# Side-chain substitutions in a minibinder against a DUF1902 protein

The target is a DUF1902 domain-containing protein from Cyanophyceae.

Target sequence: MATETSSHQLTITFNDGTVQTYVLMATQGDGTQMVSRLKSIMDSTLLTLEVENRLVMLPIANIRSIELTPSLPKLPDTVIRNVQLVT

Starting minibinder sequence: SIDREIRVVFEYNGREYTFDVLEIDGDYYLRAENAEVRVLSIDHSPNFNAVFIDAEADGFEVALLVWIEPGSKPVAYVFVDGVEVEDTAEEVPN

Modelled complex:
């Protein structure tokens, strides 16, 4: 617990079904980085990531779904909770 | 007149702070009740029904994310110098 910093995974499924997972590396004392990342995902037509030394730009129109893992500990009432996937 | 007012309360270094997020004619403002604050940015996200605020207060930087969905209990995240702090958020009746 005290030995590791939390990180999030951003899993992107594109319209053609391909999947790419990005690890959003946490920096110490930078919890606001998660919030600004979420804002960028939801308010942009172009999702822009710096992956190592590359600028990766993903048009949101090509994205079928985005998953953030783990979820946020506080979510607004508009989120339907406790949903189980049935296959 | 104020259309909506969300009161966010948090503690930092043993002191309680009350920051109010105000909606006036579709615009958003920050009012700190017991601190000197300089607002750096306020952004409303229609996709989230949320407001993102960055500000400098006396001796620290604060960032707020406040979900403002009408008819719902507000949810806030407060970060002081990049570290999340415990908060409470409530809508003030108008």
């Amino acid at each position: 617990m005290a030995t590791e910093t939390s990180s999030h995974q951003l899993t992107i499924t594109f319209n053609d079904g391909t999947v790419q997972t990005y690890v959003l590396m946490a920096t110490q004392g930078d919890g606001t980085q998660m919030v600004s990342r979420l804002k960028s995902i939801m308010d942009s037509t172009l999702l822009t990531l710096e992956v190592e030394n590359r600028l990766v730009m993903l048009p949101i129109a090509n994205i079928r779904s985005i998953e953030l893992t783990p979820s946020l500990p506080k979510l607004p009432d508009t989120v339907i909770r406790n949903v189980q996937l049935v296959t | 007149s104020i259309d909506r007012e969300i009161r966010v309360v948090f503690e930092y270094n043993g002191r309680e702070y009350t920051f109010d997020v105000l909606e006036i004619d579709g615009d958003y403002y920050l009012r700190a009740e017991n601190a000197e604050v300089r607002v750096l940015s306020i952004d409303h996200s229609p996709n989230f029904n949320a407001v993102f605020i960055d500000a400098e207060a006396d001796g620290f930087e604060v960032a707020l994310l406040v979900w403002i969905e009408p008819g719902s209990k507000p949810v806030a995240y407060v970060f002081v110098d990049g570290v999340e702090v415990e908060d409470t958020a409530e809508e003030v009746p108008n």

All structures and effects described here come from computational prediction rather than measurement.

## Design 1: D43→E + F52→M + Y77→F

Applied to the starting binder, D43→E + F52→M + Y77→F is predicted to diminish binding. No reliable pose emerges, so only the original contacts can guide interpretation. Binder D43 forms a salt bridge with target K39, F52 rests against target V35 and K39, and Y77 lies along target K74 and hydrogen-bonds to its backbone. The substitutions lengthen the acid, exchange a ring for a flexible chain and remove the tyrosine hydroxyl. Any of these could matter, and the starting sequence remains the working design.

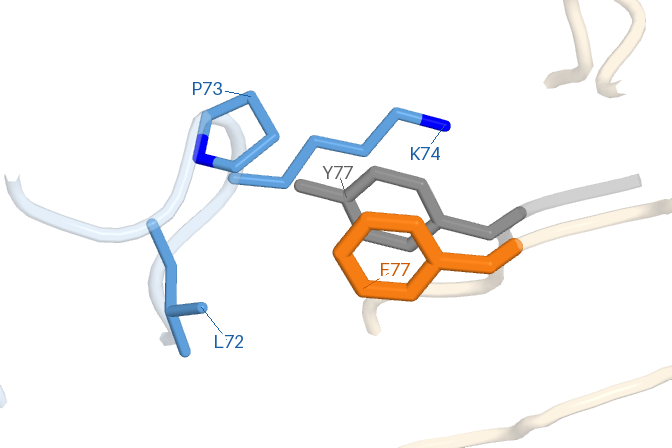
Y77→F beside target L72, P73 and K74, with the old side chain in gray, the new one in orange and target residues in blue. Throughout, dashed lines are the polar contacts of just the one model drawn; the text follows the consensus of the predictions, so the two can differ.

## Design 2: A63→Y + K73→L + G82→K

With A63→Y + K73→L + G82→K, the modelled interaction gets much stronger. On binder strand 6, A63 only grazes target T32, whereas tyrosine reaches across both T32 and V35. Loop residue 73 goes from marginal contact with target D77 to a backbone hydrogen bond with it. In another loop, K82 keeps the main-chain hydrogen bond that glycine makes with target G31 and adds packing against D30 and T32. The larger side chains at 63 and 82 plausibly fill unused space where this target helix begins, although the gain cannot be assigned to any one substitution. All three enter the working design.

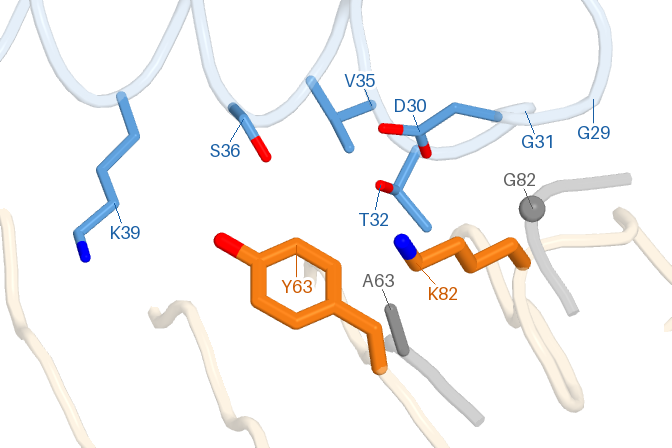
G82→K and A63→Y with target residues G29 to T32, V35, S36 and K39.

## Design 3: F52→Y + A76→V + F79→H

The combination F52→Y + A76→V + F79→H is predicted to diminish binding sharply, and its placement on the target is uncertain. In the working design, F52 now touches target K39 and M42, A76 makes a backbone hydrogen bond to target K74, and F79 covers target G31, T32 and V35. Both aromatic substitutions add polarity to rings used for packing, which may be costly, while valine adds branching beside a main-chain contact. None is retained.

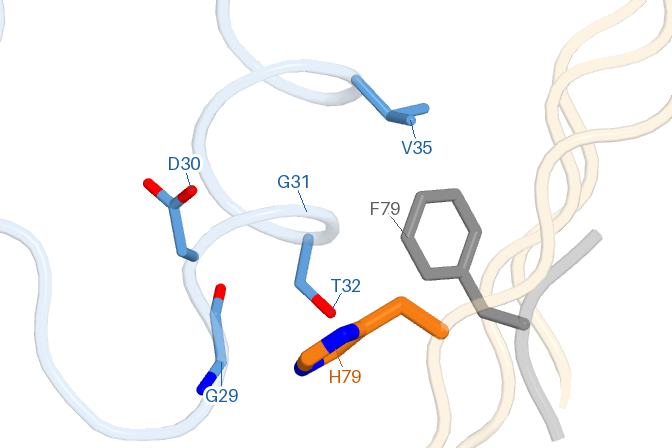
F79→H near target G29 to T32 and V35.

## Design 4: F52→K

F52→K alone makes the modelled interaction far weaker. The phenylalanine on binder strand 5 sits against target M42 and K39, whose long hydrocarbon stem offers a nonpolar surface. The lysine variant has no dependable pose, but a likely explanation is the loss of the broad hydrophobic ring, perhaps compounded by a positive charge next to K39. The working design keeps F52.

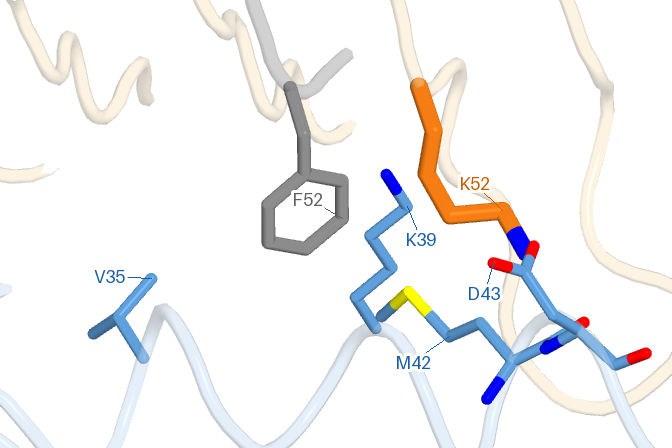
F52→K facing target V35, K39, M42 and D43.

## Design 5: D87→E

D87→E leaves predicted binding essentially unchanged. Aspartate in this binder loop forms a salt bridge with target K74, and glutamate does the same. A flexible lysine paired with a loop residue can presumably accommodate the extra methylene. With no clear advantage to the change, D87 stays.

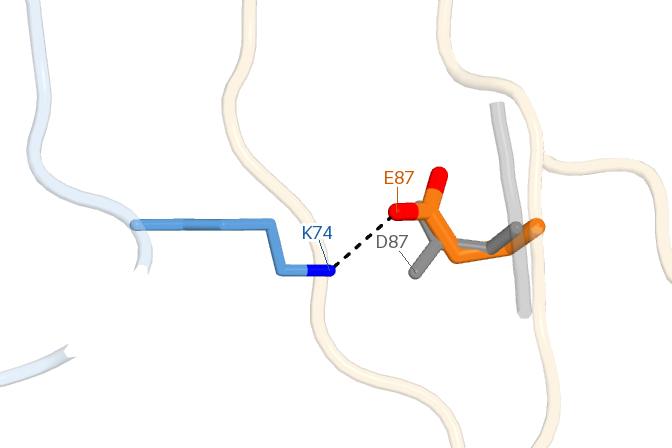
D87→E alongside target K74.

## Design 6: F48→M

The single substitution F48→M is predicted to boost binding. Phenylalanine in this binder loop touches only target M42, while methionine extends over L38, K39 and M42. Nearby, binder N47 gains a hydrogen bond to the backbone of M42, although F52 loses contact with M42 and Y63 with V35. An unbranched, flexible side chain may follow the helix surface better than the rigid ring and let the loop settle against it. M48 joins the working design.

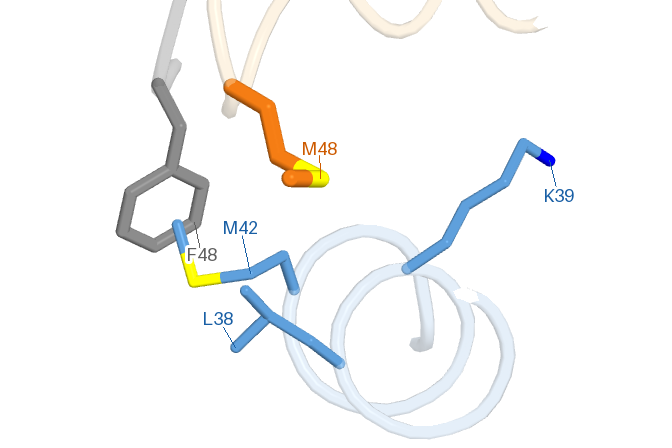
F48→M against target L38, K39 and M42.

## Design 7: A76→Q + Y77→W + F79→H

Under A76→Q + Y77→W + F79→H, the modelled interaction becomes much weaker, with no trustworthy arrangement of the complex. All three positions lie on binder strand 7, where A76 and Y77 hydrogen-bond to target K74 and F79 packs on G31, T32 and V35. This strand therefore links separate stretches of the target chain, and altering it could disturb both. F79→H also occurs in design 3, but again with other changes, so it is only a suspect. The working design is unaltered.

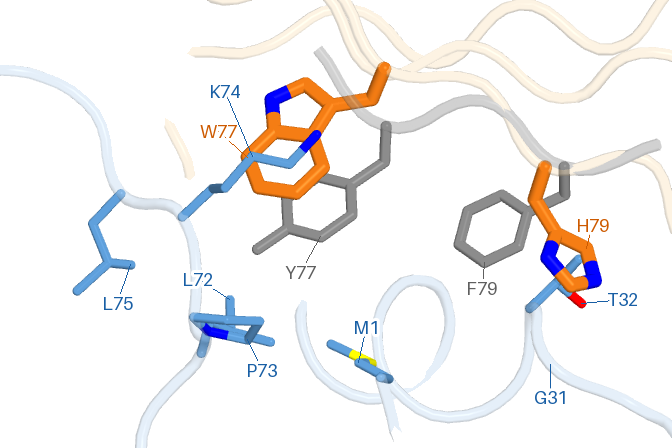
Y77→W and F79→H, overlaid on the earlier design's pose, with target G31, T32 and L72 to L75.

## Design 8: M48→L + F52→E + Y63→S

A large drop in predicted binding follows M48→L + F52→E + Y63→S. Beforehand, M48 lies on target L38, K39 and M42, F52 on V35 and K39, and Y63 on T32, so together they run along one face of the helix. The new contacts cannot be read with confidence, but replacing the two rings with an acid and a small alcohol probably strips away much of that cover. Any attraction between glutamate and K39 appears insufficient to rescue the combination, which is set aside.

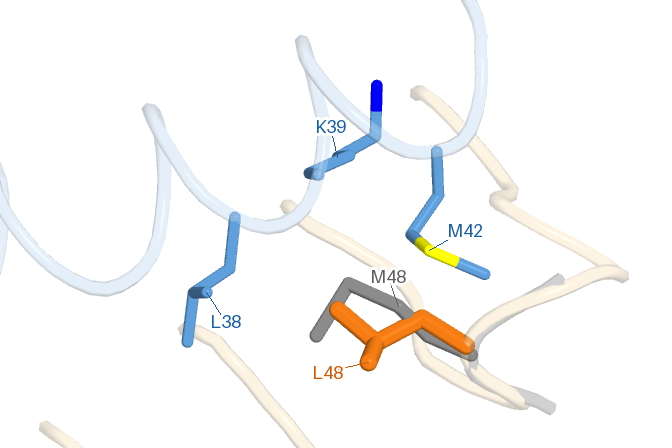
M48→L next to target L38, K39 and M42.

## Design 9: F52→G + V75→L + D87→E

F52→G + V75→L + D87→E is predicted to diminish binding severely and yields no well-defined complex. Glycine removes the side chain that meets target V35 and K39, and it tends to destabilize β-strands. Leucine enlarges binder residue 75, which packs on target K74. Because D87→E alone preserves its salt bridge with little effect in design 5, the other two substitutions are the likelier causes. None is carried forward.

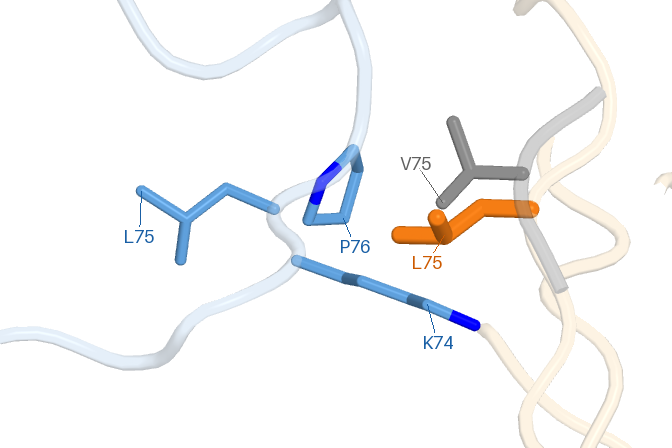
V75→L beside target K74, L75 and P76.

## Design 10: F52→A + E84→K + D87→E

The modelled interaction weakens greatly with F52→A + E84→K + D87→E, and the binder's position is left unresolved. Alanine is probably too short to replace the F52 ring against target V35 and K39. Binder E84 only brushes target K74, but reversing its charge could introduce repulsion near the salt bridge from residue 87. The result agrees with a need for phenylalanine at 52 without isolating it, and the working design stands.

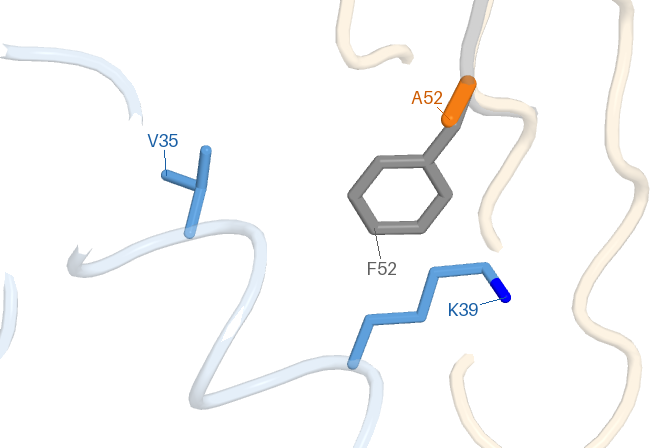
F52→A, superimposed on the earlier design's pose, with target V35 and K39.

## Design 11: L73→R + K82→N + E84→V

For L73→R + K82→N + E84→V, the prediction is a steep loss of binding, without a credible pose. In the current working design, binder L73 and E84 make only glancing contact with target D77 and K74, respectively. K82 is more engaged, packing on target D30 and T32 and hydrogen-bonding to G31 through the main chain. Shortening it may sacrifice that packing, and valine removes a negative charge near K74, but the contacts do not identify the cause. The substitutions are dropped.

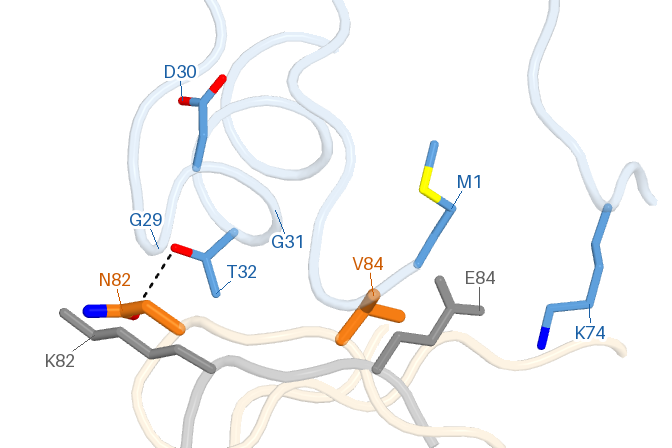
K82→N and E84→V with target G29 to T32 and K74.

## Design 12: Y77→W

On its own, Y77→W is predicted to diminish binding. Tyrosine packs on target K74 and hydrogen-bonds to its backbone. Tryptophan spreads over V35, L72, P73 and K74, and binder Y63 regains contact with V35, but the hydrogen bond disappears. Broader packing seems not to compensate for that directional polar contact, so Y77 is kept.

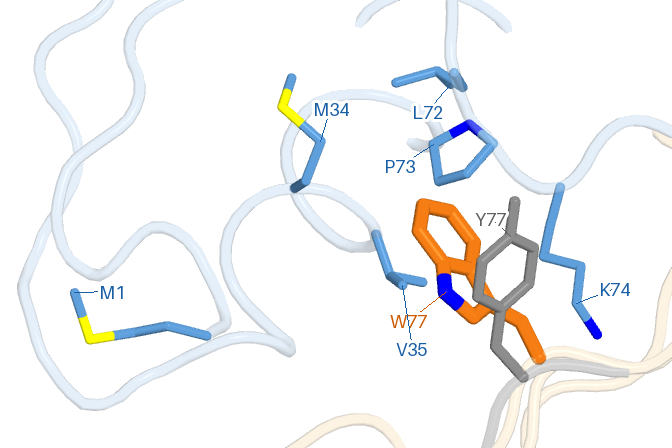
Y77→W among target M34, V35, L72, P73 and K74.

## Design 13: Y77→I

The modelled interaction also gets weaker with Y77→I. Isoleucine touches target P73 and K74 but has no polar side-chain group to replace the tyrosine's hydrogen bond. Elsewhere, binder Y63, W67 and E84 pick up contacts with target V35, L72 and P73, respectively. That both a larger and a smaller replacement fall short suggests that the hydrogen bond matters more than bulk. Tyrosine remains in the working design.

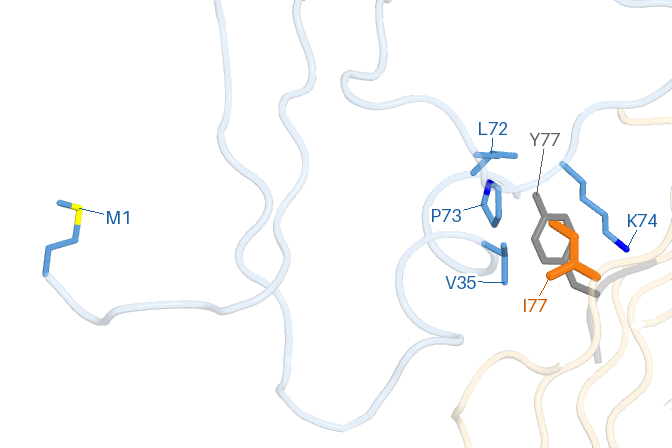
Y77→I near target V35, L72, P73 and K74.

## Design 14: S45→N + M48→L + Y77→Q

Together, S45→N + M48→L + Y77→Q are predicted to diminish binding substantially. Binder N45 preserves the serine's hydrogen bond to target D43 and adds packing and a hydrogen bond to the backbone of M42, while binder N47 loses its own bond to that backbone. L48 retains target L38 and M42 but not K39. Q77 still touches target K74, yet despite being polar it does not reproduce the tyrosine's hydrogen bond. Y63 again reaches V35. The losses at 47, 48 and 77 plausibly outweigh these gains, and the combination is not adopted.

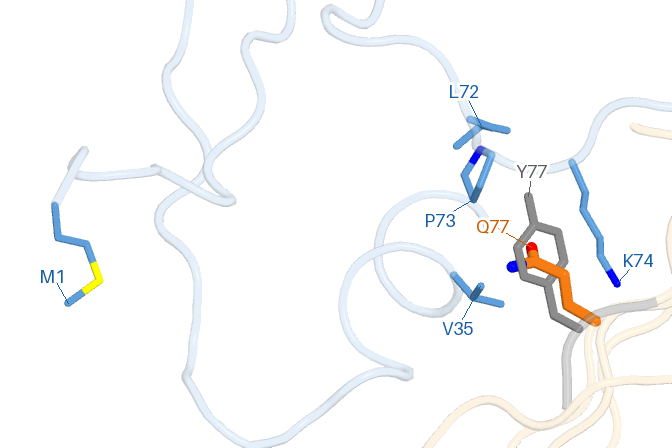
Y77→Q with target V35, L72, P73 and K74.

## Design 15: E69→P

With E69→P, the modelled interaction stays about as strong as before. Glutamate in this binder loop rests on target T78. Proline touches both T78 and P76, and binder V75 also comes against P76. The acidic group thus appears dispensable, while the additional packing brings no evident benefit. E69 is left in place.

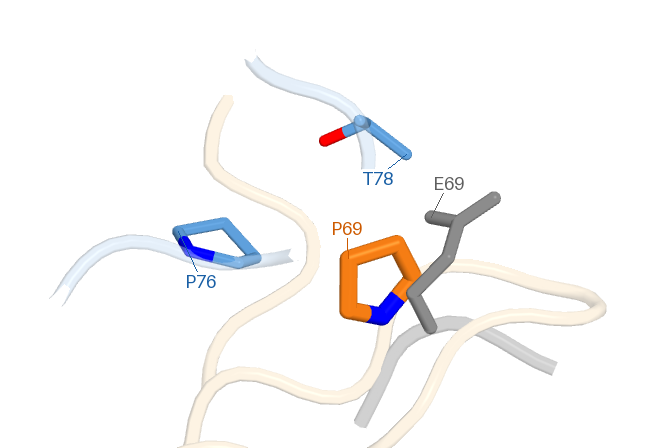
E69→P beside target P76 and T78.

## Design 16: Y63→N + W67→T + A76→Y

Predicted binding falls markedly with Y63→N + W67→T + A76→Y, for which no convincing pose is obtained. On binder strand 6, Y63 contacts target T32, and W67 spans L38 in the helix and P76 in the loop. Small polar residues are unlikely to fill the same space. Tyrosine at binder position 76 also adds considerable bulk beside the backbone hydrogen bond to K74. Their separate effects are unknown, and none enters the working design.

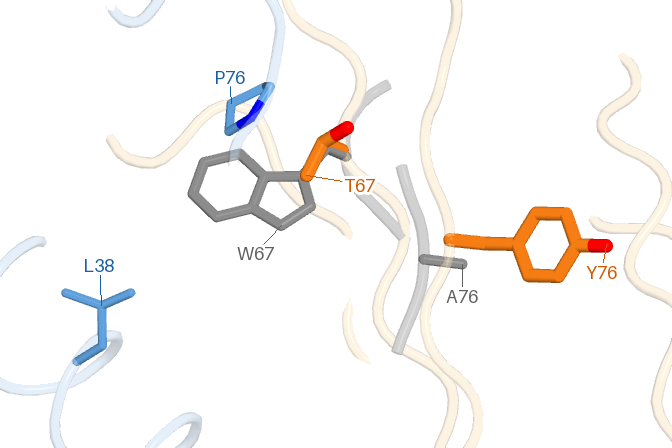
W67→T and A76→Y, placed on the earlier design's pose, with target L38 and P76.

## Design 17: L73→I

L73→I has little effect on predicted binding. Leucine here only skims target D77, whereas the isoleucine variant forms a backbone hydrogen bond with it, and binder Y77 gains packing on target V35 and L72. These additions do not explain the flat outcome. The bond to D77 also appears with leucine in design 2, so it may reflect small loop movements more than side-chain identity. L73 is retained.

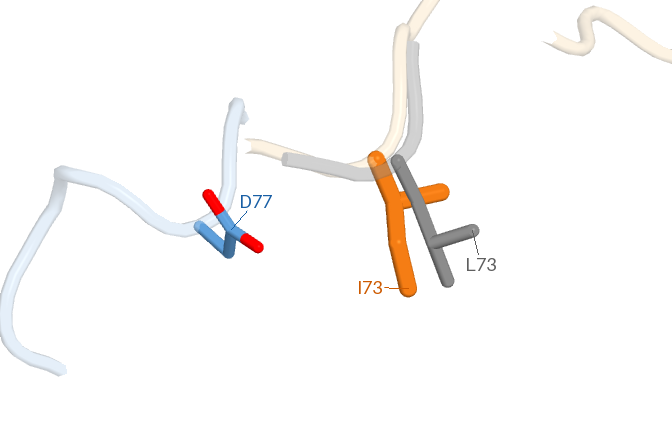
L73→I next to target D77.

## Design 18: Y63→I + F79→N + E84→N

Y63→I + F79→N + E84→N makes the modelled interaction considerably weaker and leaves the binding mode uncertain. Binder Y63 and F79 both lie against target T32, with F79 also covering G31 and V35. Removing both rings probably uncovers this end of the helix, while N84 gives up a charge on the fringe of target K74. The working design does not change.

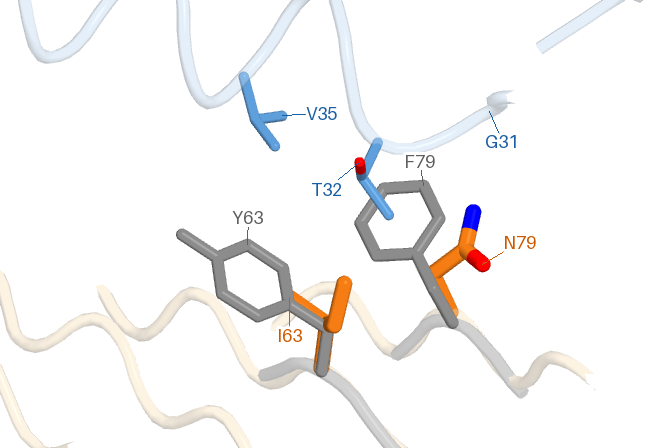
F79→N and Y63→I, mapped onto the earlier design's pose, with target G31, T32 and V35.

## The resulting binder and the preferences of the target

The best sequence overall is design 6, which carries F48→M + A63→Y + K73→L + G82→K. It is predicted to bind far more strongly than the starting binder, with a confidently modelled interface.

Final sequence: SIDREIRVVFEYNGREYTFDVLEIDGDYYLRAENAEVRVLSIDHSPNMNAVFIDAEADGFEVYLLVWIEPGSLPVAYVFVDKVEVEDTAEEVPN

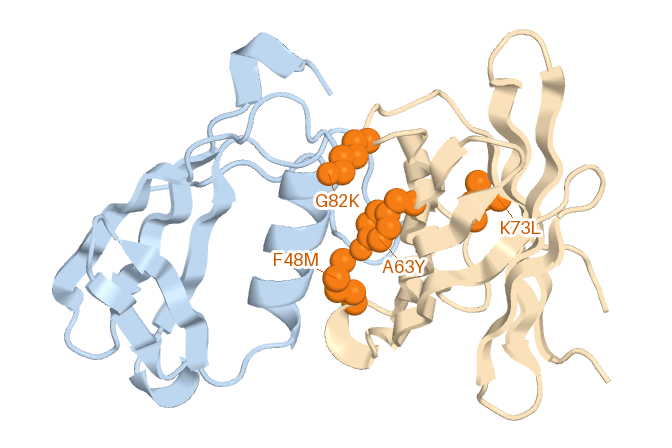
The final complex, with the target in pale blue, the binder in pale orange and side chains that differ from the start as orange spheres.

The predictions favor a binder that covers the target helix from T32 to D43 with large, mostly nonpolar side chains. At binder position 52 they favor phenylalanine against V35 and K39, and at 48 flexible methionine over phenylalanine against L38, K39 and M42. Y63, L65 and F79 extend this surface toward T32 and V35, K82 lies along D30 and T32, and W67 bridges to target P76. Support for Y63, W67, F79 and K82 comes only from combined substitutions, and L65 is never varied.

Polar contacts secure the edges. The predictions favor tyrosine at 77 for its hydrogen bond to the backbone of target K74, and either acid at 87 for the salt bridge to its side chain. The best model also pairs binder D43 with target K39 and has hydrogen bonds from binder S45, N47, A76 and K82 to target D43, M42, K74 and G31, respectively. Proline at 69 and isoleucine at 73 are tolerated. On this evidence, the changes to avoid are shrinking or charging residue 52, replacing several helix-facing rings at once, and trading the Y77 hydrogen bond for more packing.